The target is a bacterial nicotinamidase/pyrazinamidase.

Target sequence: MTTALILIDIQNDYFPGGALPVEGSEAATQEAARLLDRWRARHLPVIHVQHLSVRPGAPFLIPGTTGADIHVDVVPLPDEIVVTKNFPNSFRDTPLLERLRAVDADSLVIAGMMTHMCIDSTVRAAFDLGFRCVLAQDACATRNLRLDGADVPAAQVHTAFVAALNGLFAEARLTAAILADA

Starting minibinder sequence: SLAYEAKLELYRLMKRVQEIQAYRDEGFVSDEEYQRVLEEAKELAYDYLRRLKAAKTDEEKDRVNREFLAKNEVAIRELEAIIKAAEERKNR

The predicted pose of the binder on its target:
């Protein structure tokens, strides 16, 4: 049994100059790269998840564009698994579960974007499937949300969603703490 | 920067290997050819990362990045030829 690192949707459109820049994406990706370096050094399983927006007229993460490419700071190696998805839940209609079982993973470290969307959906699905999850909280980023005139800044969105996941669904930890144990 | 360019080219290497894997899955590249491609790409990528980690000065890092870019350019041309041949077989 092993712990797999799952890097979710660290893609160029979420960075400055992309179609949907996410506040804190660069800092979060630096932390994800530290996790990636450690998993590679320890020969532990790494899975990259890449979101592709396939609906007509999609404004970002469009297949075949540089915006949909995985960011250079977390470049997949030729023998590392890349799973493409079309929904926020990384398990939905993908081979992710099969890939995790093939590497005998029973626990996950999860990083990426966006905290309120693909991270939230994937962590909850992983918990329901029986995985023990660690959320690398400073290796995730998200955007502002608005509902009925109420604006929620990205930092508050991030904190609220991490807090909601922390405990039952995942253990939220700083990357430095994860690296200290790994 | 040279480091940025090298990382973009490392990603391009990965994408070409994935394209060849897809053609292998469709029956247009043999298992043997795919395995050779994968092993050569792994050797190139892991050698680059190992040398980059060992480099201590900016000058050493620049040299490692330039050497990788040159080797990868040759590798990419070879992979693109395989992809083109597979694409032609598929379109017949």

All structures and binding outcomes here are computed predictions, and none has been measured in an experiment.

## Trial 1: A22->R

A22, on the binder's first helix, makes no lasting contact with the target. Can a long, positively charged arginine there make a difference?

Predicted binding is improved over the starting design, so this variant becomes the reference, on which the next mutations are made. R22 has no lasting contact either, but binder L13 now meets target P78, and binder M14 reaches target L77 and P78. The benefit may be indirect, through a shift in how the helix sits.

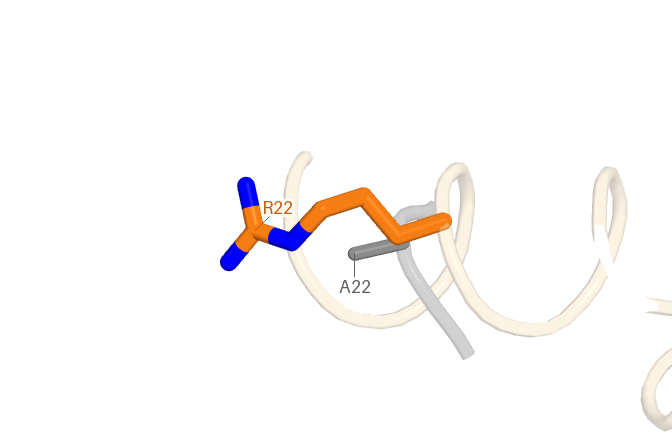
A22->R, with the old side chain in gray and the new in orange; target residues, blue in other close-ups, are too distant to be drawn. Throughout, dashed lines are the polar contacts of just the one model drawn; a bond that most other predictions lack is treated as absent in the text.

## Trial 2: K42->E

On the binder's second helix, K42 lies against target D79. What follows from reversing its charge with glutamate?

The calculation strongly disfavors the mutation and cannot place the binder reliably, so K42 stays. A likely reason is repulsion between the new negative charge and the target's aspartate.

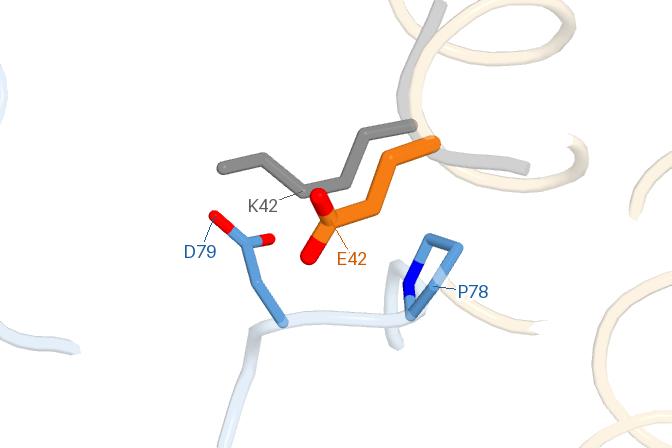
K42->E beside target P78 and D79.

## Trial 3: Q18->R

Binder Q18, on the first helix, only grazes target V82. How does the longer arginine fare here?

The modelled interaction gets weaker, and the reference keeps Q18. R18 rests more fully against target V82, so the contacts alone do not explain the loss. In these surroundings its charge may lack a suitable polar partner.

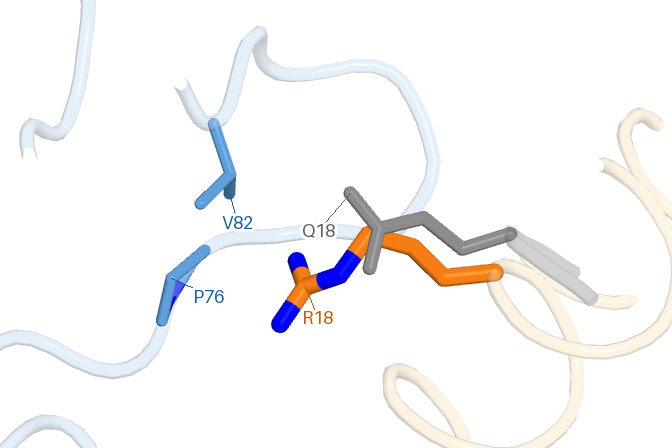
Q18->R with target P76 and V82.

## Trial 4: L8->I and Q18->L

In the binder's first helix, L8 leans on target V72, while Q18 brushes target V82. What happens with isoleucine at 8 and leucine at 18?

Together they are predicted to diminish binding, and neither is kept. L18 makes fuller contact with V82, but I8 scarcely reaches V72. Binder L10 and L13 also lose target L77 and P78, respectively. These losses may outweigh the gain, though the effects of the two mutations cannot be separated.

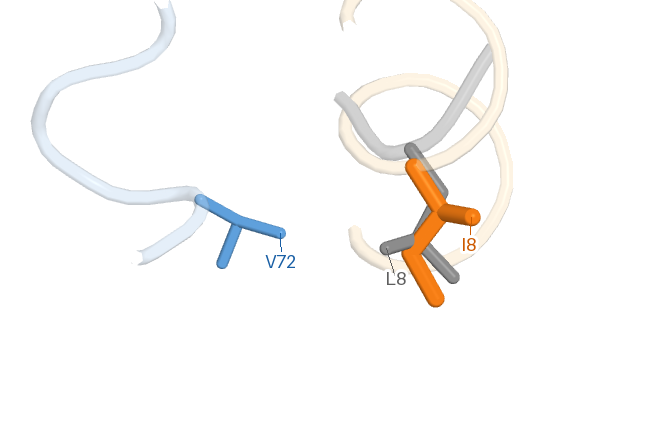
L8->I next to target V72.

## Trial 5: Y46->I

Y46, on the binder's second helix, touches target L77 and D79 and hydrogen bonds to the latter. How does isoleucine compare?

Predicted binding is sharply reduced, leaving the reference as it is. No dependable model of the complex emerges. Isoleucine is shorter and has neither a ring nor a hydroxyl, so it probably gives up packing as well as the hydrogen bond.

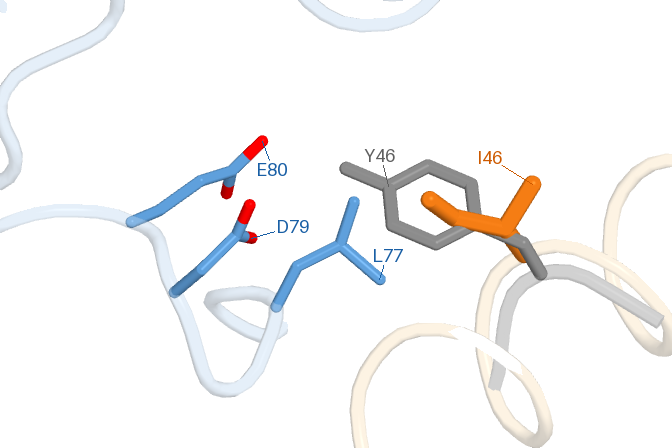
Y46->I with target L77, D79 and E80.

## Trial 6: L49->A

About a turn further along, binder L49 sits against target L77. What does trimming it to alanine do?

The mutation is predicted to be highly deleterious and is dropped. A49 has no stable target contact, binder L10 and M14 lose target L77, and binder L13 loses target P78. A new salt bridge from binder K42 to target D79 does not compensate. The leucine pairing seems to support a wider hydrophobic cluster.

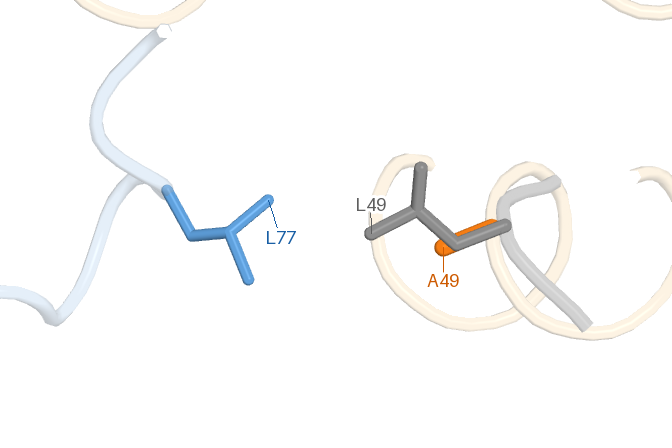
L49->A opposite target L77.

## Trial 7: M14->W

M14, on the binder's first helix, contacts the target's loop residues P76, L77 and P78 and its strand residue V82. What is the effect of a tryptophan here?

The modelled interaction gets much stronger, and W14 joins R22 in the new reference. Tryptophan retains those contacts and adds hydrogen bonding to the backbone of target L77 and E80. It probably suits this site by combining a broad nonpolar face with a ring NH, a donor that methionine's side chain lacks.

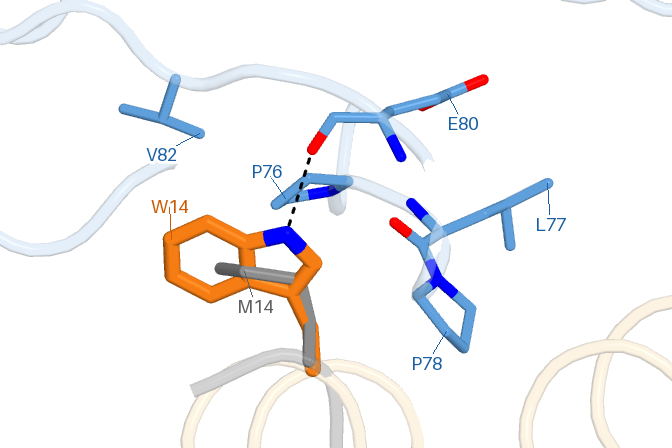
M14->W among target P76, L77, P78, E80 and V82.

## Trial 8: K7->F and A45->V

Binder K7, on the first helix, touches target V72 and forms a salt bridge with target D73. Binder A45, on the second, meets target P78. What if both become more hydrophobic, as phenylalanine and valine?

The pair is heavily disfavored by the calculation and is not carried forward. The binder's placement becomes uncertain. Phenylalanine cannot form the salt bridge and valine may crowd P78, but either or both could be responsible.

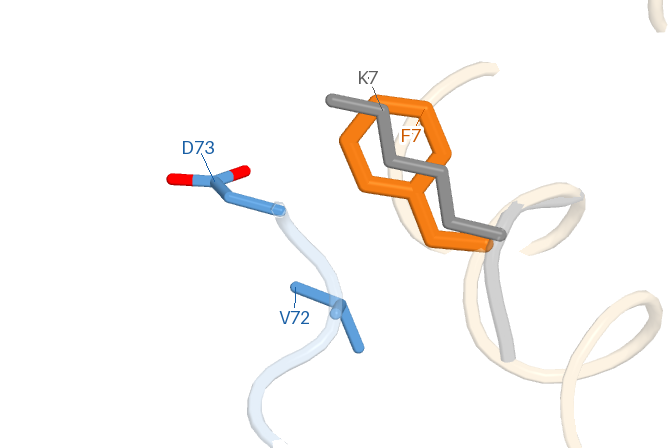
K7->F near target V72 and D73, with the variant laid onto the reference's pose.

## Trial 9: Q18->M

With W14 in place, binder Q18 lightly touches target P78 and E80. How does methionine, similar in size but nonpolar, perform?

Predicted binding is reduced, so glutamine remains. M18 only skims P78 and no longer reaches E80. This position may prefer a polar group, although such faint contacts are thin evidence.

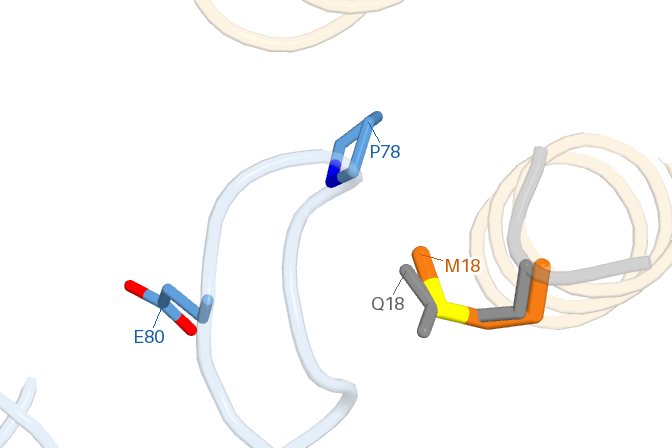
Q18->M with target P78 and E80.

## Trial 10: L10->A

L10, on the binder's first helix, rests against target V75 and L77. What comes of shortening it to alanine?

The calculation disfavors this mutation, and L10 is retained. A10 keeps just a glancing contact with V75, while binder W14 loses its packing against target L77 and its hydrogen bond to the target's E80 backbone. Leucine probably both covers a hydrophobic patch and helps seat the tryptophan.

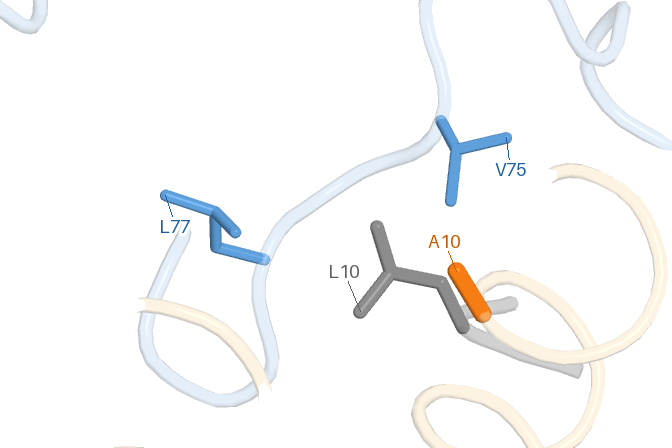
L10->A facing target V75 and L77.

## Trial 11: Y11->L

Binder Y11, also on the first helix, spans target D69, I70, V75 and P76 and hydrogen bonds to the I70 backbone. What changes with leucine?

The modelled interaction weakens, and the reference stands. L11 touches only D69 and V75, and the hydrogen bond is gone. Binder L10 and W14 also lose their contacts with target L77, including the tryptophan's hydrogen bond there. Leucine appears too short to span this site.

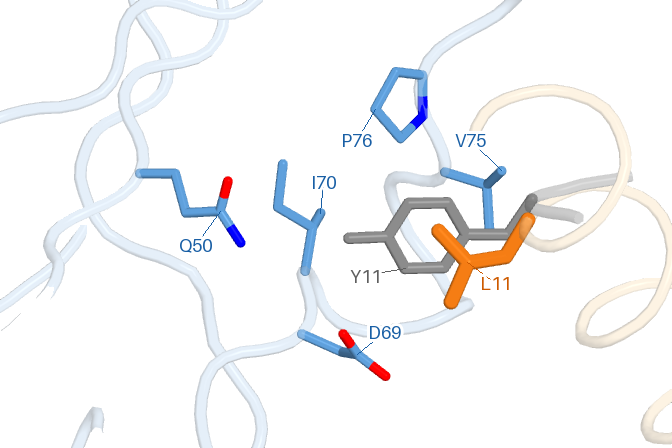
Y11->L with target Q50, D69, I70, V75 and P76.

## Trial 12: Y11->H

Binder Y11 still reaches target D69, I70, V75 and P76. Does histidine, another aromatic ring capable of hydrogen bonding, serve in its place?

It too is predicted to diminish binding, so tyrosine stays. H11 contacts only D69 and V75, and binder W14 loses its packing against target L77 and its backbone hydrogen bonds. Both replacements suggest that tyrosine's length matters, carrying a hydroxyl all the way to the target's I70 backbone.

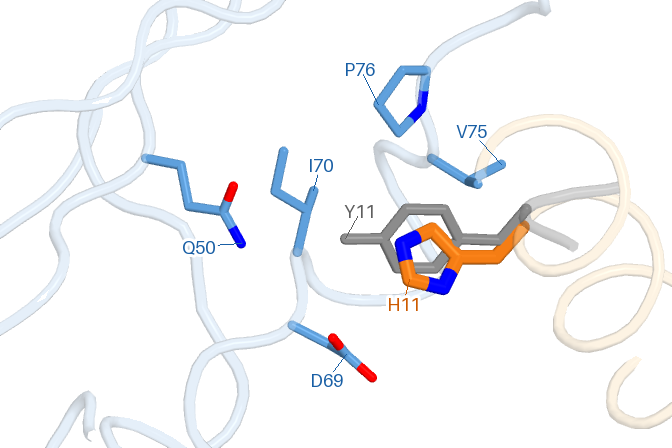
Y11->H amid target Q50, D69, I70, V75 and P76.

## Trial 13: A41->L

A41, on the binder's second helix, lies against target P78. What does leucine's larger hydrophobic surface bring?

Predicted binding is greatly reduced, and the mutation is discarded. L41 still touches P78, so the contacts offer no explanation. Possibly alanine already fills the available space and leucine strains the fit.

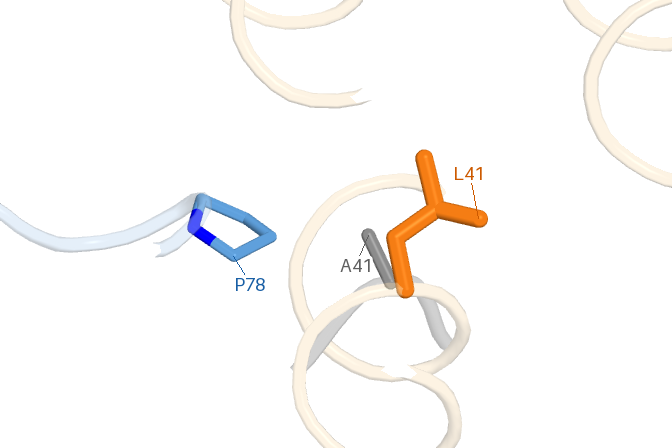
A41->L beside target P78.

## Trial 14: W14->G and Q18->R

Binder W14 contacts target P76, L77, P78 and V82 and hydrogen bonds to the L77 and E80 backbone. One turn away, binder Q18 grazes target P78 and E80. What results from glycine at 14 together with arginine at 18?

The combination is predicted to boost binding and becomes the reference. G14 hardly reaches P78, but R18 now hydrogen bonds to the backbone of target L77 and E80 and lies against V82. Binder V17 gains contact with target P78, while binder L38 loses it.

Q18->R is disfavored beside M14 in trial 3, which suggests that removing the side chain at 14 lets arginine reach the backbone. W14->G is not tested alone, so the gain belongs to the pair.

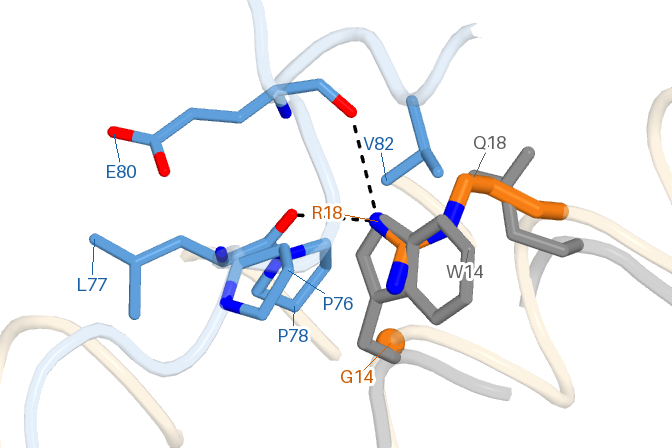
W14->G and Q18->R with target P76, L77, P78, E80 and V82.

## Trial 15: K15->R

K15, on the binder's first helix, forms a salt bridge with target D69. Does it matter if arginine supplies the charge?

Predicted binding is essentially unchanged, and the reference keeps K15. R15 forms the same salt bridge, so either positive side chain seems adequate.

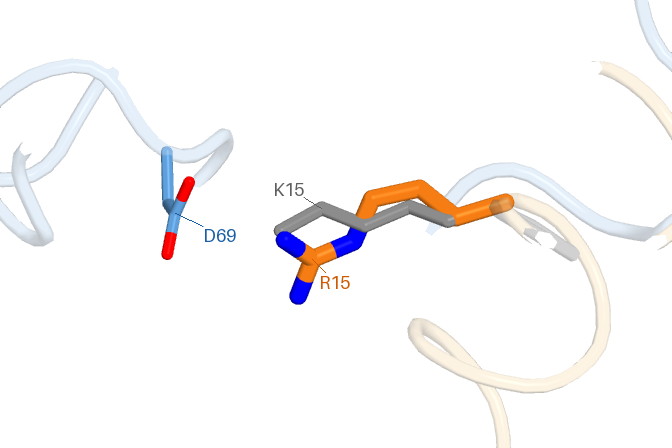
K15->R opposite target D69.

## What the predictions favor

The best design comes from trial 14 and carries W14->G, Q18->R and A22->R. Its interface is modelled with confidence, and its predicted binding is far stronger than at the start.

Final sequence: SLAYEAKLELYRLGKRVREIQRYRDEGFVSDEEYQRVLEEAKELAYDYLRRLKAAKTDEEKDRVNREFLAKNEVAIRELEAIIKAAEERKNR

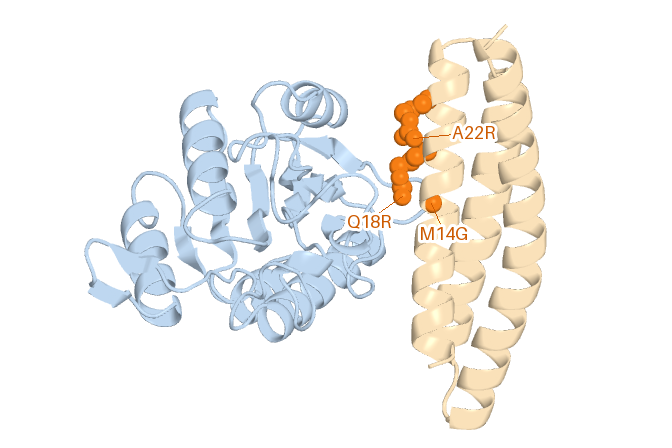
The whole final complex, with the target in pale blue, the binder in pale orange and side chains that differ from the start as orange spheres.

The predictions favor hydrophobic cover for the target loop from V75 to P78. Binder L10 and L49 supply it around target L77, and alanine is disfavored at both. Binder L13, V17, A41 and A45 surround target P78. Position 41 appears best kept small, and perhaps 45 too, although it is only changed in a pair.

They also favor hydrogen bond donors that reach the target's backbone: binder Y11 for I70, and either W14 or, better, R18 with G14 for L77 and E80. Shorter side chains at 11 are disfavored, as is every variant that replaces Q18 while position 14 is bulky.

Near the target's acidic residues, the calculation prefers binder K42 and Y46 against D79 and accepts lysine or arginine at 15 against D69. Binder R22 seems to help indirectly. A negative charge at 42 and loss of the tyrosine at 46 are among the changes the predictions most strongly advise against.